# Mutating a nanobody against a Verrucomicrobiota STAS domain-containing protein

Target, a STAS domain-containing protein from Verrucomicrobiota: MINHDVLDVGNTDGFVWVRLKGKGSFSTSPQLKGFIERSMECGEKRFVIDLGDCPAMDSTFMGTLAGLAMRLSRTEGGQMHLNGVCDRNRQSLQDLGLEDLLEIDPVDSEWRGHVEDVRETLEPLSGEDPNNPDADHLLEAHRTLCEARKENAEKFSTVLDVLEKRVVGE

Starting nanobody, numbered sequentially along the chain: EVQLVESGGGLVQPGGSLTLSCAASGFTISDAFMAWYRQAPGKKRELVAGITTEGIRTYMDSVKGRFTISRDNAKNSVYLQMNSLRAEDTAVYYCAAVQSIDFGKTYWGQGTLVTVSS

All structures and binding changes here are computed predictions, not measurements.

## p.Asp31Asn + p.Thr53Asn + p.Glu54Phe

This triple mutant is a better predicted binder than the starting nanobody. In CDR2, Glu54 lies against the target's Phe26, Pro133 and Leu138, whereas Phe54 rests on target Ala135 and Leu138. That nonpolar patch plausibly suits an aromatic ring better than a carboxylate, although the three effects cannot be separated. Neither new asparagine keeps a steady target contact. The mutant becomes the parent sequence.

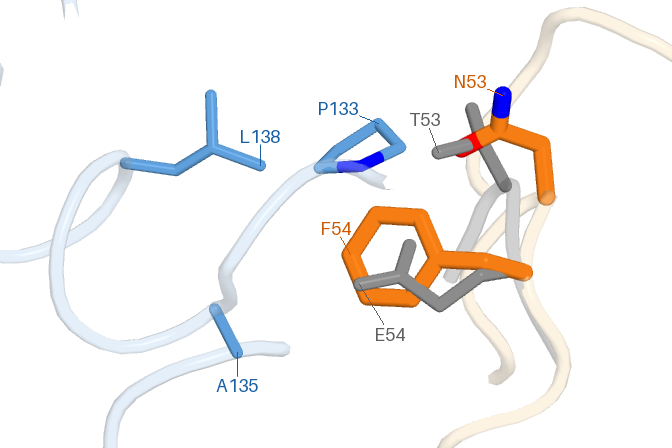
Binder p.Glu54Phe and p.Thr53Asn near target Pro133, Ala135 and Leu138, with old side chains gray, new ones orange and target residues blue. Each close-up shows one of several predicted models, with close polar atoms joined by dashes; the description keeps to bonds found in a majority of the models.

## p.Ile51Glu + p.Phe103Ile + p.Thr106Asp

Binding is predicted to be far worse than for the parent sequence. In CDR3, Phe103 sits against target His142, Phe156 and Val159, but Ile103 meets target Met62, Ser92 and Leu96 instead. Binder Asp106 keeps the hydrogen bond to target Thr158 without threonine's packing, and Glu51 brings a charge near nonpolar target Val162. Any of these could contribute, and none is kept.

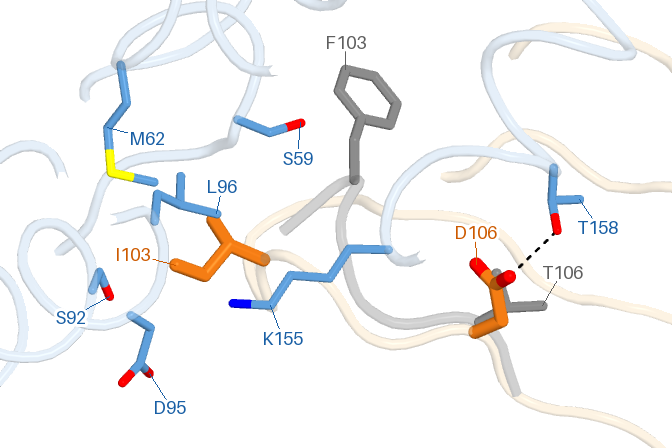
Binder p.Phe103Ile and p.Thr106Asp with target Met62, Ser92, Leu96 and Thr158.

## p.Thr58Asp + p.Tyr59Trp + p.Gly104Tyr

The mutant comes out far behind in the prediction and is dropped. The parent's Thr58 hydrogen-bonds to the backbone of target Val162 and Arg166, while its Tyr59 and Gly104 only graze the target. Added charge or bulk may disturb this fit, but the mutant cannot be placed reliably, so its contacts are unknown.

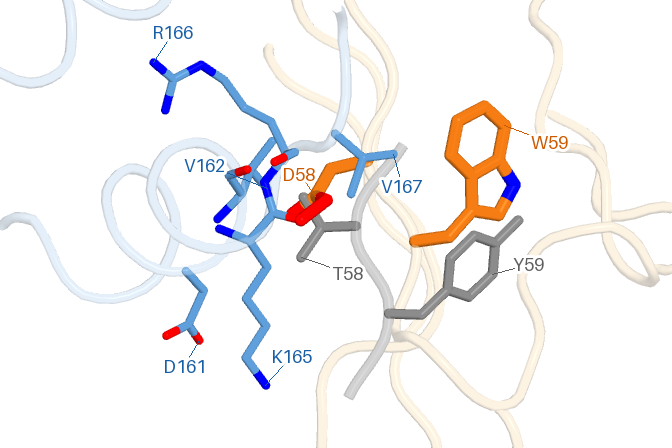
Binder p.Thr58Asp and p.Tyr59Trp with target Val162, Lys165 and Arg166.

## p.Ile51Pro + p.Val98Tyr + p.Phe103Tyr

These mutations give a much poorer predicted binder, so the parent sequence stays. No dependable binding arrangement emerges. Proline may distort the strand leading into CDR2, and tyrosine may crowd the spot where binder Val98 meets target Thr158.

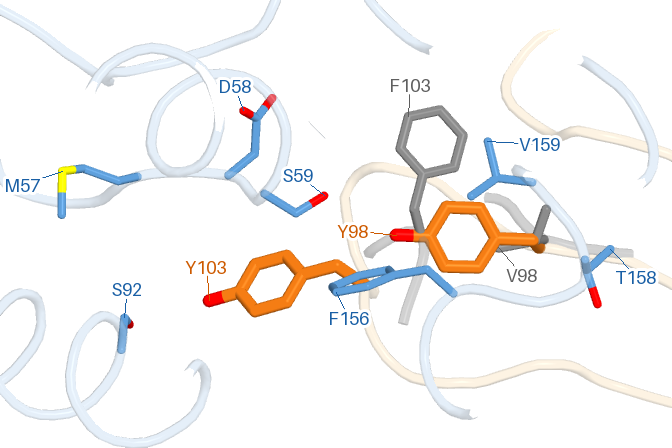
Binder p.Phe103Tyr and p.Val98Tyr, overlaid on the parent's pose, with target Phe156, Thr158 and Val159.

## p.Gly50Ile + p.Arg57Tyr + p.Phe103Tyr

This combination is also predicted to bind far worse and is discarded. In the parent, Gly50 lies just within reach of target Val162, and Arg57 makes a backbone hydrogen bond with target Val167. Isoleucine might not fit in glycine's place, but the modelled complex is too uncertain to show a cause.

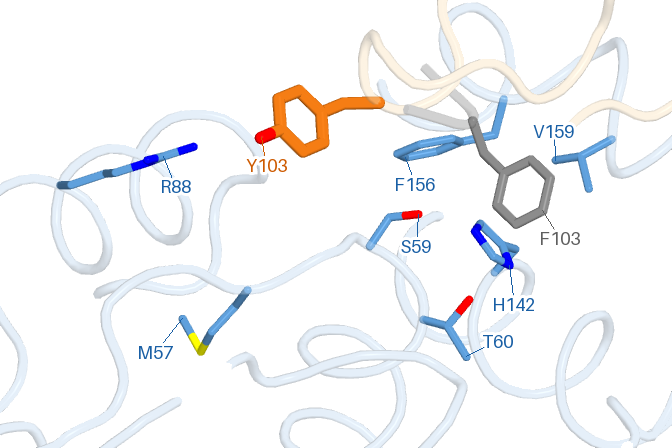
Binder p.Phe103Tyr, overlaid on the parent's pose, with target His142, Phe156 and Val159.

## p.Val98Ala + p.Phe103Tyr + p.Gly104Thr

The prediction puts this CDR3 mutant behind the parent sequence, which is retained. Binder Ala98 and Tyr103 keep their predecessors' partners, and Thr104 now leans on target Phe156, but binder Arg57 loses its backbone bond to target Val167. Tyrosine can evidently occupy the Phe103 site, so it probably does not by itself explain the uncertain placement of the previous two mutants.

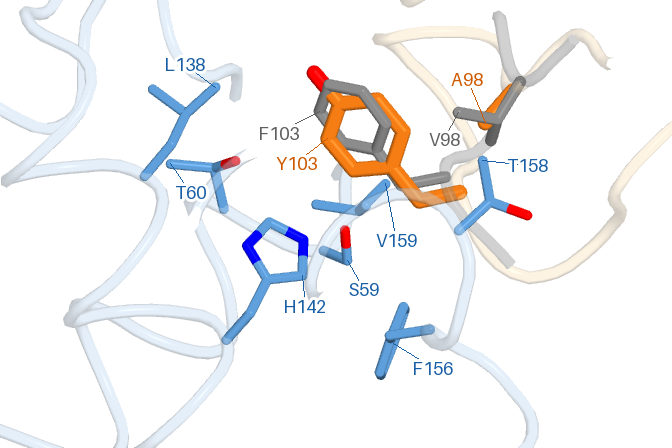
Binder p.Phe103Tyr and p.Val98Ala with target His142, Phe156, Thr158 and Val159.

## p.Ala35Tyr + p.Phe54Val + p.Ile56Trp

A far poorer predicted binder results, and it is set aside. Valine offers less surface than Phe54 to target Ala135 and Leu138, while large rings replace binder Ala35, near target Val162, and binder Ile56, against target Arg166. Without a trustworthy complex, lost packing and crowding remain guesses.

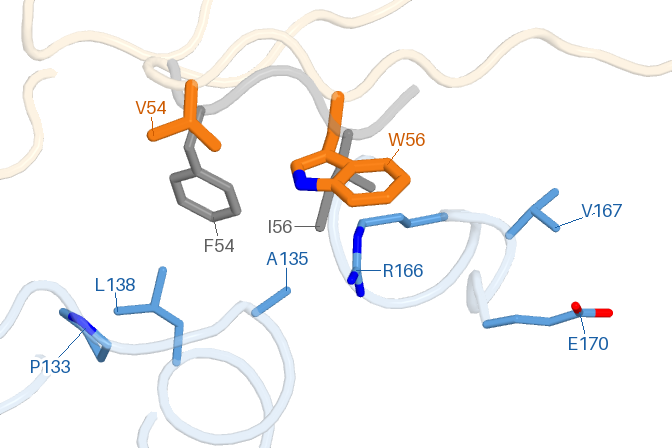
Binder p.Ile56Trp and p.Phe54Val with target Ala135, Leu138 and Arg166.

## p.Val98Ala

On its own, p.Val98Ala is predicted to bind worse, so valine stays. Alanine still touches target Thr158, but contacts shift elsewhere: binder Ser100 leaves target Phe26, and binder Phe103 trades target His142 for Met62. Valine's branched side chain may help hold CDR3 in position.

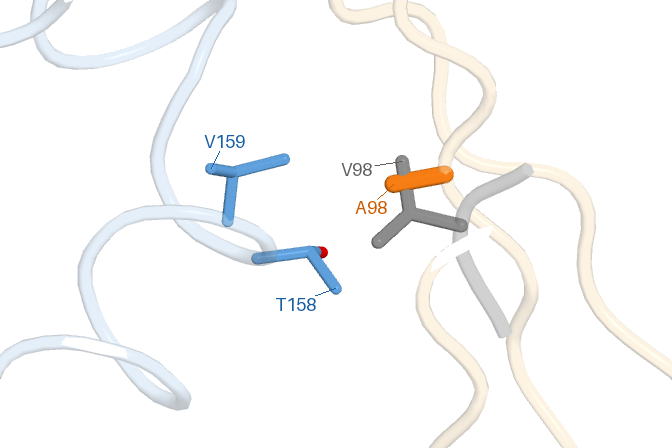
Binder p.Val98Ala with target Thr158 and Val159.

## p.Phe33Val + p.Phe54Met + p.Thr58Tyr

This mutant falls far behind in the prediction and is not carried forward. The parent's Phe33, in CDR1, covers target Val159, Val162 and Leu163. Removing that ring and the one at binder position 54 may thin the hydrophobic contact, and Tyr58 may be too large for threonine's site. There is no reliable structure to decide among these ideas.

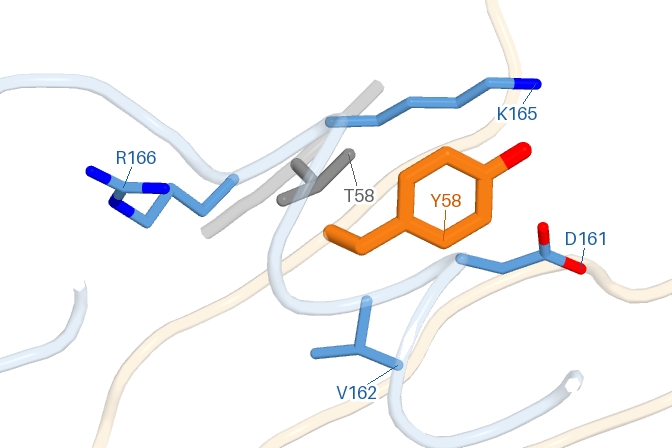
Binder p.Thr58Tyr with target Val162, Lys165 and Arg166.

## p.Phe33Ile + p.Ile56Leu + p.Ile101Asp

Predicted binding is about the same, and the parent sequence stands. Binder Ile33 keeps only target Val162 from phenylalanine's partners, Leu56 lies against target Arg166 as isoleucine does, and Asp101 merely brushes the target. A ring at position 33 thus seems dispensable, unless the other mutations offset its loss.

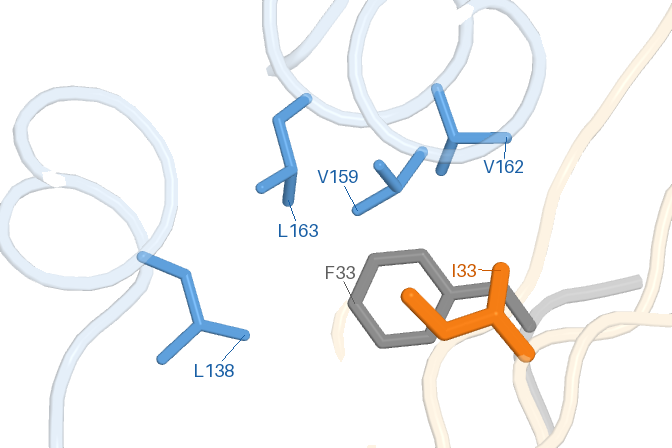
Binder p.Phe33Ile with target Val159, Val162 and Leu163.

## p.Ser100Gln

The single mutation p.Ser100Gln makes a much poorer predicted binder and is rejected. Glutamine preserves serine's contact with target Phe26 and adds a hydrogen bond to target Thr60, so the contacts do not explain the decline. An extra hydrogen bond need not improve a design.

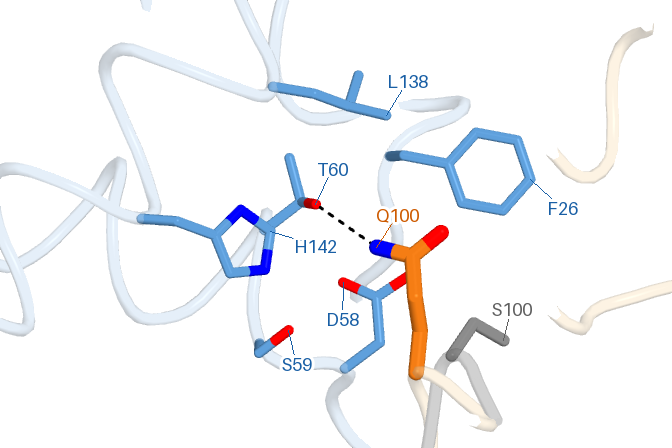
Binder p.Ser100Gln with target Phe26 and Thr60.

## p.Ile56Leu + p.Thr58Ala + p.Tyr59Arg

This CDR2 mutant comes out ahead in the prediction and becomes the parent sequence. Binder Leu56 stays against target Arg166. Binder Ala58 gives up threonine's hydrogen bonds but still nestles against target Val162 and Lys165. Where Tyr59 hardly reaches the target, Arg59 forms a backbone hydrogen bond with target Lys165, contacts Val167 and makes a salt bridge with Glu170. Pairing with this acidic end of the target is a plausible source of the gain, though no mutant tests it alone.

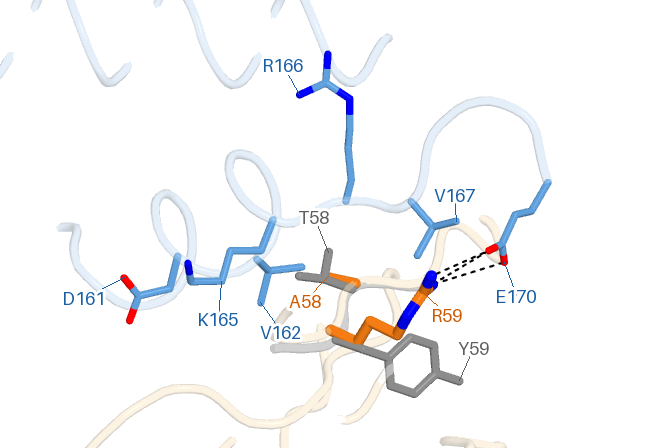
Binder p.Thr58Ala and p.Tyr59Arg with target Val162, Lys165, Val167 and Glu170.

## p.Phe54Leu + p.Ser100Phe + p.Gly104Phe

Compared with the new parent sequence, this mutant is predicted to bind far worse and is dropped. Binder Leu54 remains on the nonpolar patch, Phe100 extends to target Leu138 and His142, and Phe104 meets target Phe156. Meanwhile, binder Phe103 loses those same Leu138 and His142 contacts, suggesting that the added rings compete with it for space.

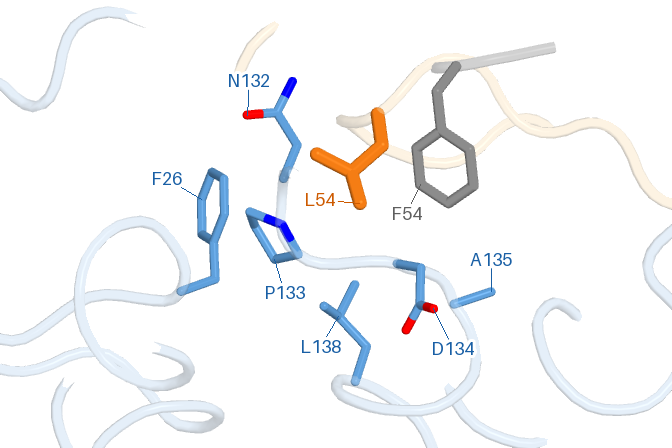
Binder p.Phe54Leu with target Phe26, Pro133 and Leu138.

## p.Ala58Glu + p.Ser100Tyr + p.Ile101Gln

The mutant lands far behind in the prediction, leaving the parent sequence unchanged. Binder Glu58 contacts target Arg166 in place of Val162 and Lys165, and the backbone bonds of binder Arg57 and Arg59 disappear. Binder Tyr100 still touches target Phe26, and Gln101 stays peripheral. Either a loosened CDR2 or another large residue at position 100 could be responsible.

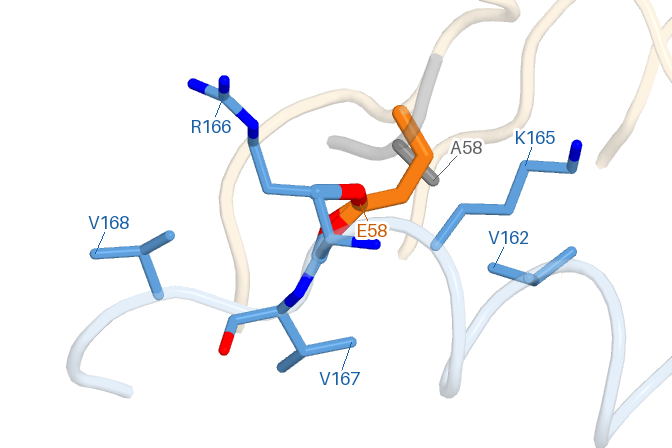
Binder p.Ala58Glu with target Val162, Lys165, Arg166 and Val167.

## p.Ile101Ser

With p.Ile101Ser the nanobody is predicted to bind better, and the mutation is kept. Both side chains only skim target Lys23 and Asp58, while binder Phe103 exchanges target Leu138 for Phe156. The direct contacts offer no explanation, but a small polar residue may suit this charged edge better than a hydrophobic one.

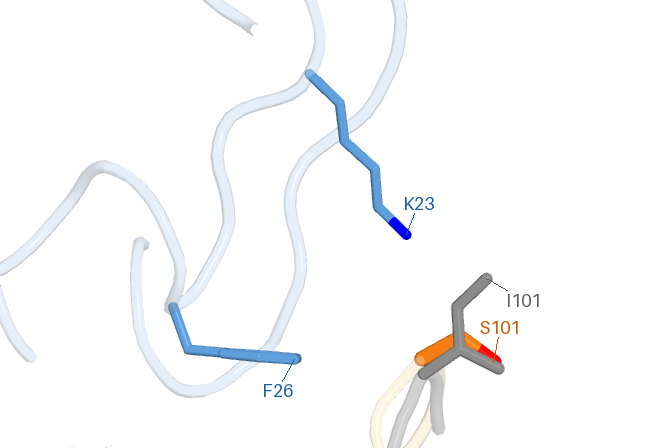
Binder p.Ile101Ser with target Lys23 and Phe26.

## What this target wants from a binder

The best design carries p.Asp31Asn + p.Thr53Asn + p.Glu54Phe + p.Ile56Leu + p.Thr58Ala + p.Tyr59Arg + p.Ile101Ser. It is a far better predicted binder than the starting nanobody, with a confidently modelled interface.

Final sequence: EVQLVESGGGLVQPGGSLTLSCAASGFTISNAFMAWYRQAPGKKRELVAGITNFGLRARMDSVKGRFTISRDNAKNSVYLQMNSLRAEDTAVYYCAAVQSSDFGKTYWGQGTLVTVSS

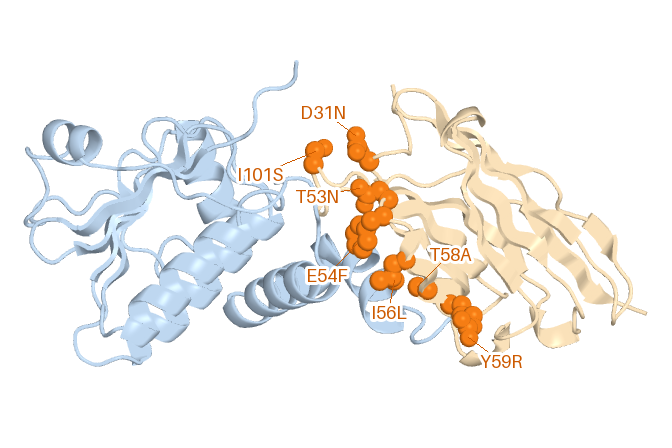
The final complex, with the target pale blue, the binder pale orange and side chains that differ from the start as orange spheres.

The predictions favor hydrophobic cover for the target's helices: binder Phe54 on target Ala135 and Leu138, binder Phe103 on target His142, Phe156 and Val159, and a nonpolar residue at position 33 on target Val162. Beside target Thr158, they prefer valine to alanine at position 98. Binder Thr106 and framework Tyr37 supply hydrogen bonds, and framework Leu47 adds packing, though neither framework position is tested.

Along the target's C-terminal end, the favored binder combination is Leu56, a small Ala58 and a positive Arg59, with backbone bonds from positions 57 and 59. In CDR3, serine is favored at both 100 and 101. The predictions argue against enlarging position 100 and, less certainly because those mutations come in groups, against acidic or bulky residues at 58 and added bulk at 35 or 50.